The target is a bacterial bis(5'-nucleosyl)-tetraphosphatase (asymmetrical): MKDTAFGIIPFYQKNKDYYYLLIRHNAGHWAFPKGHQNLGETAIQTACREFVEETGLKDYKISSEISFIERYSFFSEGQLVEKTVEYFIAEVDNHSLVTIQKEEIQDFKWVSYNEALKLITFIECKELFVKIHQYITSL

The starting design is an 82-residue minibinder: MELPREEMEELYEKLNGTTITGEELYDILPDFGIRYENEDIGDDTEVTVSASLNEDSLTITITFEDEKGKEKVDSIPLELQN

Here is the predicted structure of the unmutated complex.
Amino acid sequence: MKDTAFGIIPFYQKNKDYYYLLIRHNAGHWAFPKGHQNLGETAIQTACREFVEETGLKDYKISSEISFIERYSFFSEGQLVEKTVEYFIAEVDNHSLVTIQKEEIQDFKWVSYNEALKLITFIECKELFVKIHQYITSL
Amino acid sequence: MELPREEMEELYEKLNGTTITGEELYDILPDFGIRYENEDIGDDTEVTVSASLNEDSLTITITFEDEKGKEKVDSIPLELQN
């Protein structure tokens, strides 16, 4: 079984340090906001819609010229699901205005790079995040 | 998915016959490289876990109630690593 989702790695910069938004999904893991495409949406449209729905953050600048692909397998309903998530990055202007969607998201945290590496639940997401951080800091 | 015998036995001992929360379940499984996701099991959801350990396999069975109070059953089939 195959599944595809689209998401955003949200960040802001303060005094040369980078901070990332992590959310705790209702399935118990810490990762980045993501969701499934509605009929007729592009990948970016999906990522943006899900980001606003899940976090309430409306003031951000998405980088549409680059994306990063996470691939992993997980167990659900007795089946191994092959998952692909395409992430875009977005610099957030008003990071203090997070309002999580309680129906899907249990908690959130703005964290430094090192704190994010500790908090992210799964190794595949950690490995992708290292590459994304390297990209963001090389700009 | 494959696990070494020692890890199957450890996972069996940790989970079989337990009643735990979703938070506890989601904390245990990644330590064994197992990625499990169920949107109906939140951190506060009570789950009953049983396990069946055979010569070359371990099956974890997770029983819980969904938001409507219906009993749901899920499973994680694992095989012995050579």

The site centres on the target's strand from Y72 to S76, with the stretch from R24 to H29 and the pair F122 and E124 nearby. Binder R35 and E37, on strand 2, form backbone hydrogen bonds with target F75, while several binder side chains gather around its ring. All structures here are generated by modelling, and every effect on binding is predicted from them rather than measured. Each round alters the incumbent, the best design so far.

## Round 1: Position 74

Problem: Binder D74, on strand 5, hydrogen-bonds to the backbone of target E77 and G78. What does D to F at position 74 do?

Solution: The ranking is about level, and the incumbent stays. The new ring lies against target F75 and S76, so added packing may offset the lost hydrogen bonds.

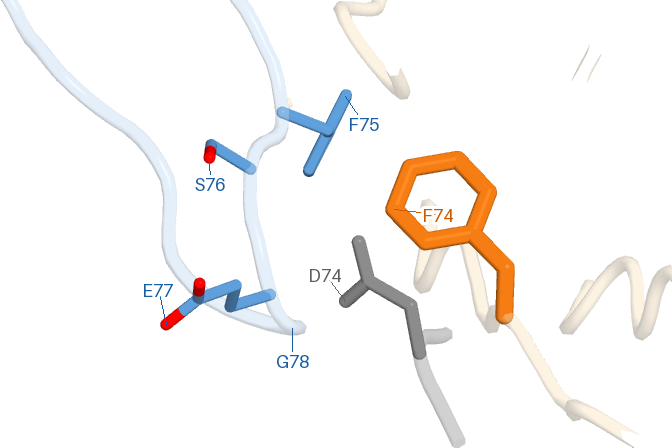
D to F at position 74, with the old side chain gray, the new one orange and target F75, S76, E77 and G78 blue. The close-ups each come from a single predicted structure, whose polar contacts are dashed; the text goes by what most predictions agree on, which may be fewer bonds.

## Round 2: Position 36

Problem: Binder Y36, on strand 2, rests against target F75. How does Y to W at position 36 fare?

Solution: It ranks higher and is kept. Tryptophan also meets target F75, and its broader ring probably covers that nonpolar side chain better.

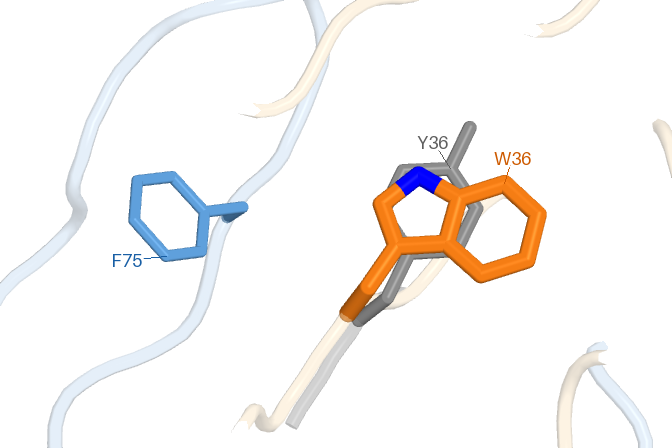
Y to W at position 36, beside target F75.

## Round 3: Positions 35, 37 and 41

Problem: What follows from R to K at position 35, E to P at position 37 and I to L at position 41? Binder R35 forms salt bridges with target E70 and E124 and lies against Y72, F74 and F122. Binder E37 touches target H29 and F74, while loop residue I41 grazes target N26 and A27.

Solution: A large predicted loss follows, with no reliable binding pose. Proline lacks the backbone NH used in strand pairing, which makes it a suspect, though no substitution is isolated.

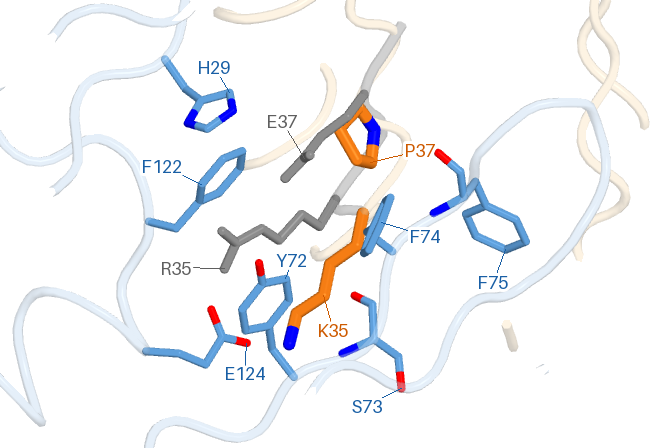
R to K at position 35 and E to P at position 37, overlaid on the incumbent's pose near target F74, F75 and E124.

## Round 4: Positions 26, 37 and 38

Problem: Binder Y26, on helix 2, contacts target A27 and G28, E37 pairs with target F75, and loop residue N38 brushes target A27. What about Y to W at position 26, E to Q at position 37 and N to L at position 38?

Solution: The variant ranks far lower and cannot be placed with confidence, leaving no dependable contacts to explain why.

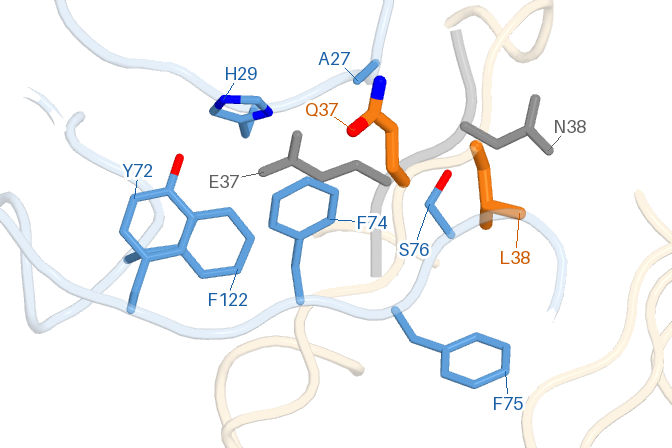
E to Q at position 37 and N to L at position 38, near target A27, H29 and F74.

## Round 5: Positions 26, 30 and 35

Problem: Take Y to V at position 26, P to F at position 30 and R to P at position 35. Binder Y26 bonds to the backbone of target A27, P30 skims target F122, and R35 holds its salt bridges. What happens?

Solution: The modelled interface deteriorates sharply, and no trustworthy pose emerges. Proline removes arginine's charge and may distort strand 2, but the other substitutions could contribute.

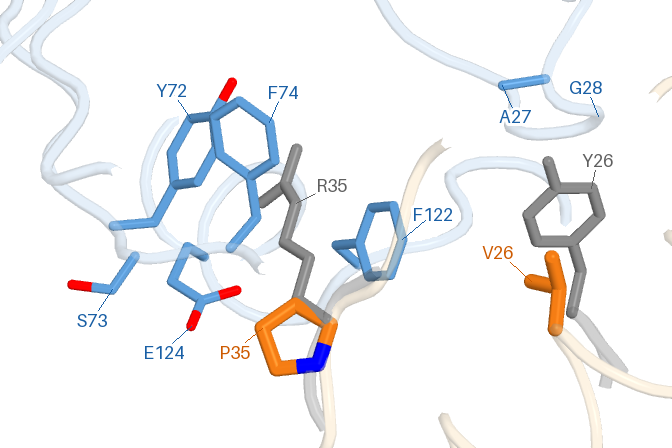
R to P at position 35 and Y to V at position 26, overlaid on the incumbent's pose near target A27, F74 and E124.

## Round 6: Positions 27, 30 and 42

Problem: On binder helix 2, D27 has no steady partner and P30 hardly reaches target F122; loop residue G42 grazes target N26. What comes of D to E at position 27, P to Y at position 30 and G to K at position 42?

Solution: A predicted gain carries all three forward. Y30 packs against target F122 and K42 against target N26, while E27 stays unengaged. The added packing may outweigh the contacts lost with target E70 and H29, and replacing proline may steady the helix.

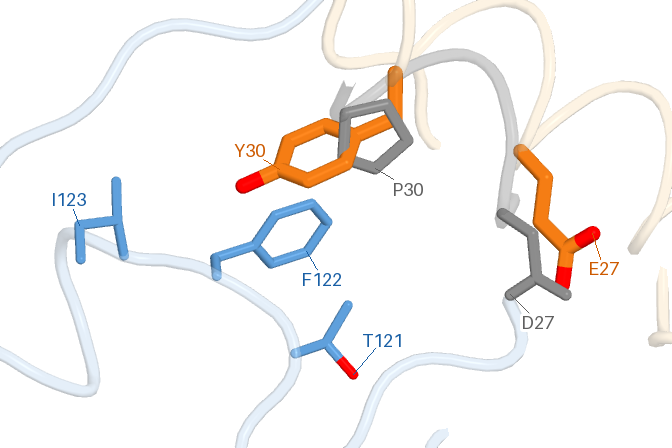
P to Y at position 30 and D to E at position 27, with target T121, F122 and I123.

## Round 7: Position 35

Problem: Binder R35 lies against target Y72, F74 and F122 and pairs its charge with target E124. Where does R to Y at position 35 rank?

Solution: It ranks far lower, without a dependable pose. A rigid, neutral ring presumably cannot match arginine's combination of reach and charge.

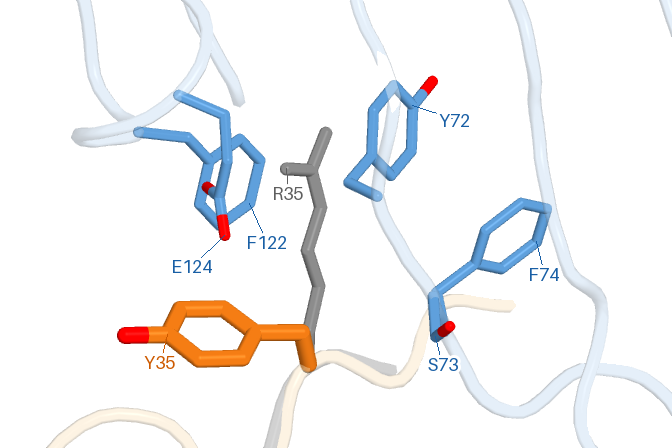
R to Y at position 35, overlaid on the incumbent's pose near target Y72, F74, F122 and E124.

## Round 8: Position 35 again

Problem: Starting from the same aromatic contacts and salt bridge, what does R to H at position 35 do?

Solution: This is a predicted loss. Histidine keeps the backbone bond and touches target F74 and F122, but misses Y72 and E124. It is probably too short and too weakly charged, despite new contacts elsewhere.

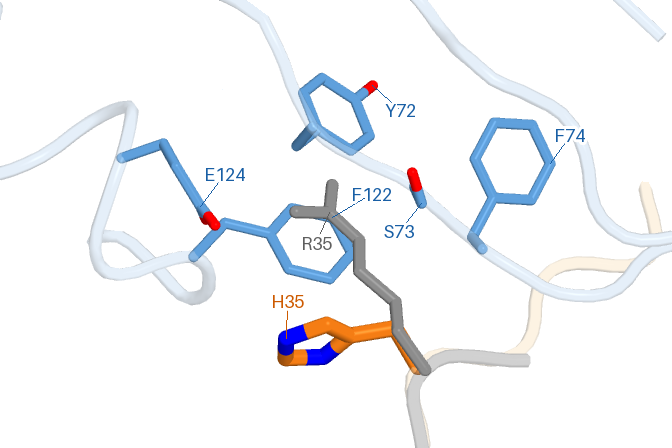
R to H at position 35, with target Y72, F74, F122 and E124.

## Round 9: Positions 30, 37 and 78

Problem: Binder Y30, E37 and L78 touch target F122, F74 and F75, respectively. How do Y to E at position 30, E to R at position 37 and L to E at position 78 fare together?

Solution: The predicted loss is large and the pose uncertain. Burying carboxylates against phenylalanines is a plausible cost, though the charge reversal may also matter.

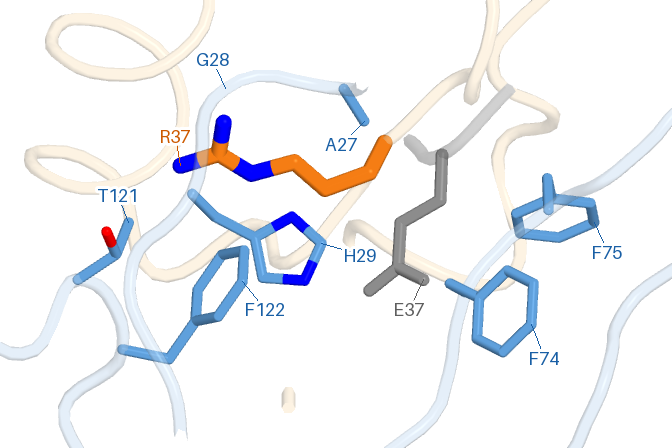
E to R at position 37, near target H29, F74 and F122.

## Round 10: Position 1

Problem: The binder's terminal M1 leans on target F75. What follows from M to Y at position 1?

Solution: The design ranks lower. Tyrosine touches both F75 and L80 on the target, so the contacts do not explain the drop.

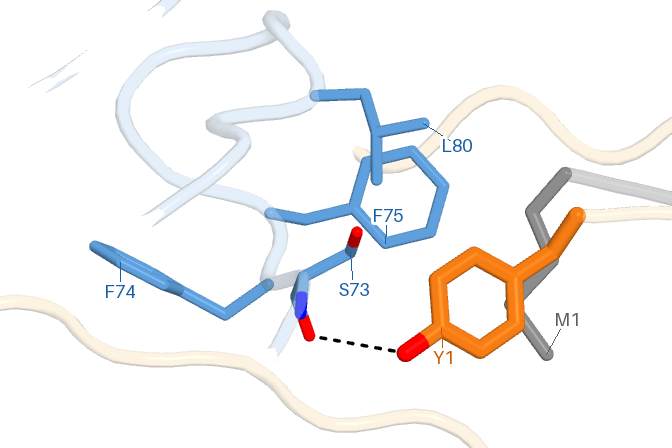
M to Y at position 1, beside target F75 and L80.

## Round 11: Position 37

Problem: Binder E37 lies against target F74 and pairs with the F75 backbone. What about E to Y at position 37?

Solution: The modelled interface deteriorates. Tyrosine adds contacts with target H29, S76 and F122, but binder Y30 and R35 both lose F122. The new ring seems to displace its neighbours.

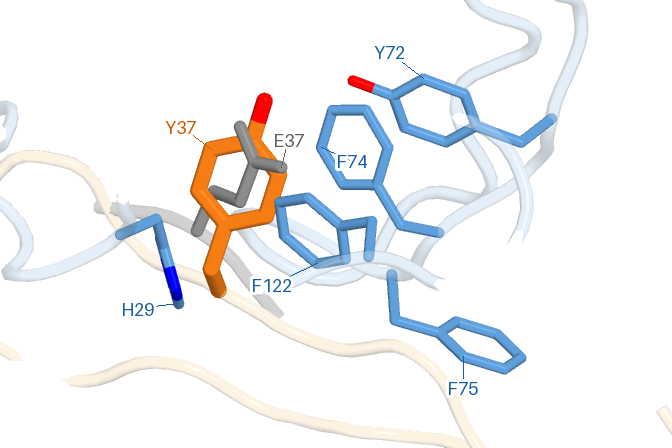
E to Y at position 37, among target H29, F74, F75 and F122.

## Round 12: Position 78

Problem: Binder L78, on strand 5, meets target F75. Does L to I at position 78 matter?

Solution: It does, ranking lower. Isoleucine makes no lasting target contact, perhaps because branching nearer the backbone puts its bulk out of reach of the ring.

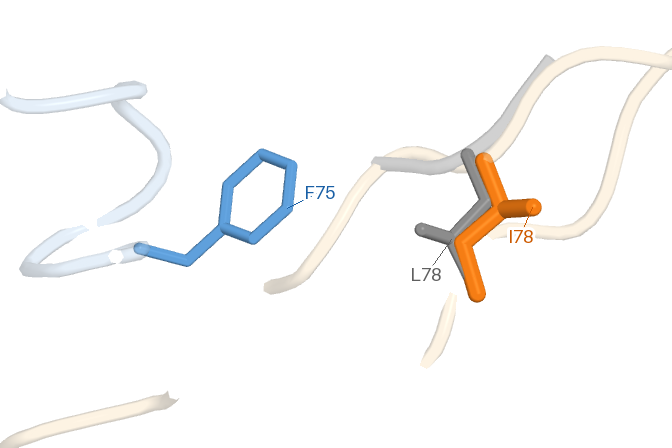
L to I at position 78, with target F75.

## Round 13: Positions 35, 37 and 74

Problem: Binder R35 bridges to target E124, E37 touches target F74, and D74 bonds to target E77 and G78. What comes of R to Q at position 35, E to D at position 37 and D to G at position 74?

Solution: The variant ranks far lower, with no convincing pose. Shortening all three side chains may remove too much support at once.

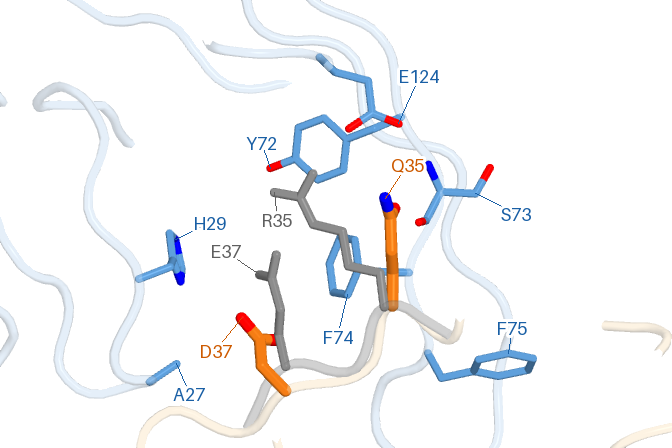
R to Q at position 35 and E to D at position 37, overlaid on the incumbent's pose near target F74, F75 and E124.

## Round 14: Position 41

Problem: Binder I41 only brushes target N26 and A27. How does I to L at position 41, part of round 3, fare alone?

Solution: The modelled interface improves, giving a new incumbent. Leucine merely grazes target A27, but binder E23 gains a salt bridge to target R24, and binder Y26 and E37 gain hydrogen bonds to target G28 and S76. The effect may be indirect, through how the loop settles.

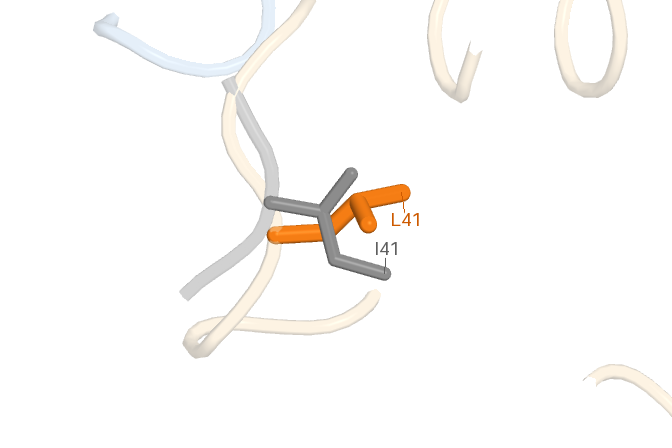
I to L at position 41, with no target residue close enough to draw.

## Round 15: Positions 23, 26 and 43

Problem: Binder E23 and D43 both form salt bridges with target R24, and D43 also contacts target N26, A27, G28 and Q106. Binder Y26 bonds to the backbone of target G28 and H29. What happens with E to L at position 23, Y to M at position 26 and D to A at position 43?

Solution: The trio ranks higher and is kept. L23 packs against target G28 and M26 against target F122, while A43 retains target A27 and the backbone bond to N26. Exposed polar bonds compete with water, so nonpolar packing may be worth more here.

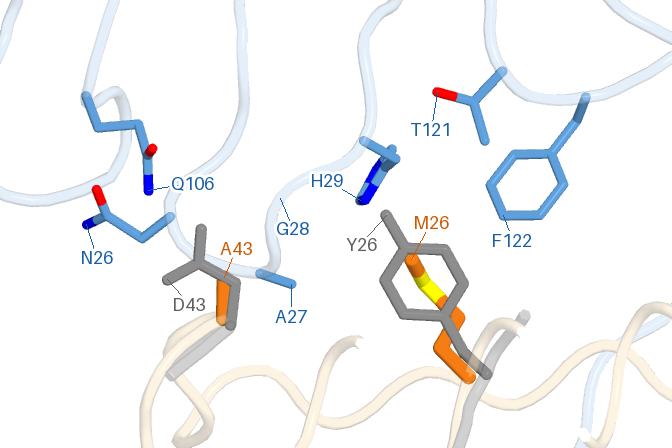
D to A at position 43 and Y to M at position 26, near target N26, A27, Q106 and F122.

## Round 16: Position 57

Problem: Binder S57, on strand 4, has no regular target partner. What does S to G at position 57 do?

Solution: The ranking is essentially unchanged, and serine stays. Glycine makes no steady contact either, which probably explains the tie.

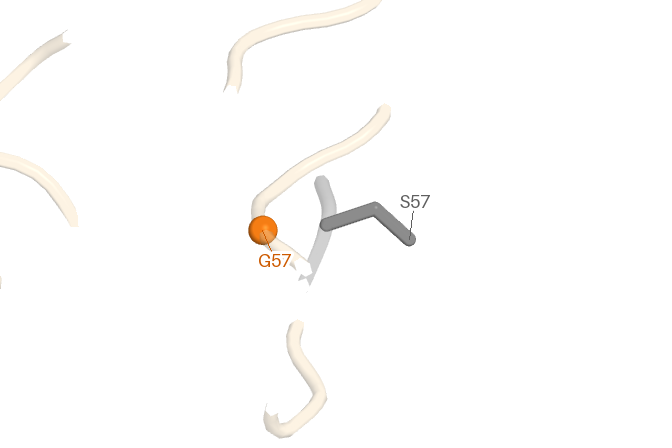
S to G at position 57, with no target residue close enough to draw.

## Round 17: Positions 35, 43 and 78

Problem: Binder R35 engages target E124 and the nearby aromatics, A43 meets target N26 and A27, and L78 touches target F75. What about R to Q at position 35, A to G at position 43 and L to M at position 78?

Solution: A large predicted loss results. Q35 trades the salt bridge for a hydrogen bond and loses target F122, G43 makes only backbone bonds, and binder M78 and I34 miss target F75. Loosening both aromatic patches probably outweighs binder Y30's new contacts with target I123 and E124.

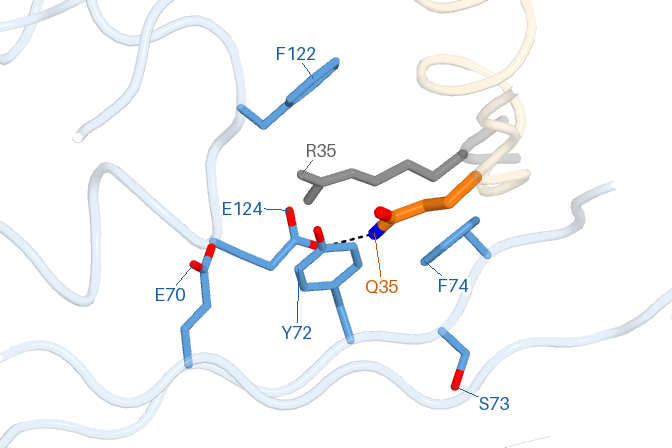
R to Q at position 35, with target Y72, F74, F122 and E124.

## Round 18: Position 41 again

Problem: Binder L41 now skims target N26 and A27. Where does L to V at position 41 rank?

Solution: It ranks higher, and valine is carried forward. It scarcely reaches target A27, so direct contacts offer no explanation.

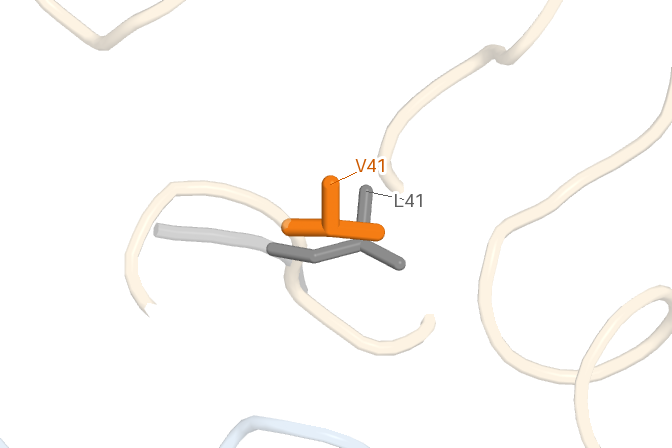
L to V at position 41, with no target residue close enough to draw.

## Round 19: Positions 34, 37 and 76

Problem: Binder I34 and I76 rest against target F75, and E37 against target F74. What follows from I to L at position 34, E to M at position 37 and I to L at position 76?

Solution: The modelled interface deteriorates. M37 and L76 preserve the old contacts, but L34 leaves target F75, and binder D74 and S75 lose their hydrogen bonds to the target's E77–G78 loop. Binder E39 also nears the like-charged target E77. Any of these could contribute.

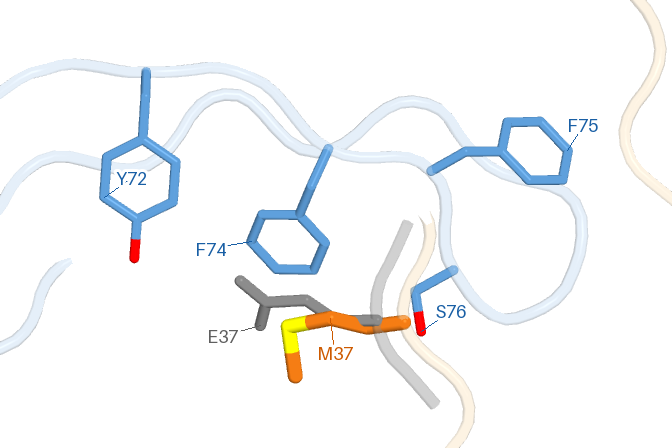
E to M at position 37, beside target F74, F75 and S76.

## What this target wants

The best design, from round 18, ranks far higher than the start: MELPREEMEELYEKLNGTTITGLELMEILYDFGIRWENEDVKADTEVTVSASLNEDSLTITITFEDEKGKEKVDSIPLELQN

Its new residues are L23, M26, E27, Y30, W36, V41, K42 and A43.

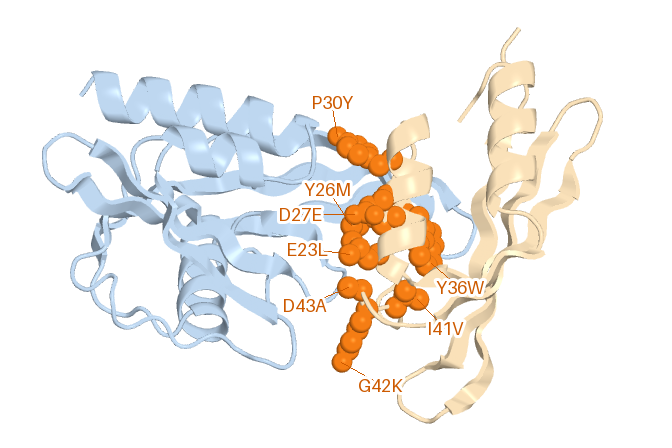
The final complex, with the target pale blue, the binder pale orange and side chains that differ from the start as orange spheres.

The predictions favor a binder strand paired with the backbone of target F75 through positions 35 and 37. At 35 they favor arginine, which spans target Y72, F74 and F122 and reaches E124. At 37 they favor keeping glutamate. Every variant altering either position ranks lower, although many carry other substitutions.

Around the ring of target F75, the favored design holds a nonpolar cluster of M1, I34, W36, I76, P77 and L78. Shape matters: tryptophan outranks tyrosine at 36, methionine outranks tyrosine at 1, and leucine outranks isoleucine at 78.

On helix 2, the predictions favor M26 and Y30 against target F122 and L23 against target G28, with loop residues K42 and A43 beside target N26. These arrive in groups, so their individual worth is unknown. Valine is preferred at 41 despite little contact.

The predictions argue against proline in the pairing strand, acidic replacements for binder Y30 and L78, and rings that gain contacts at their neighbours' expense, though the first two warnings rest on combined substitutions.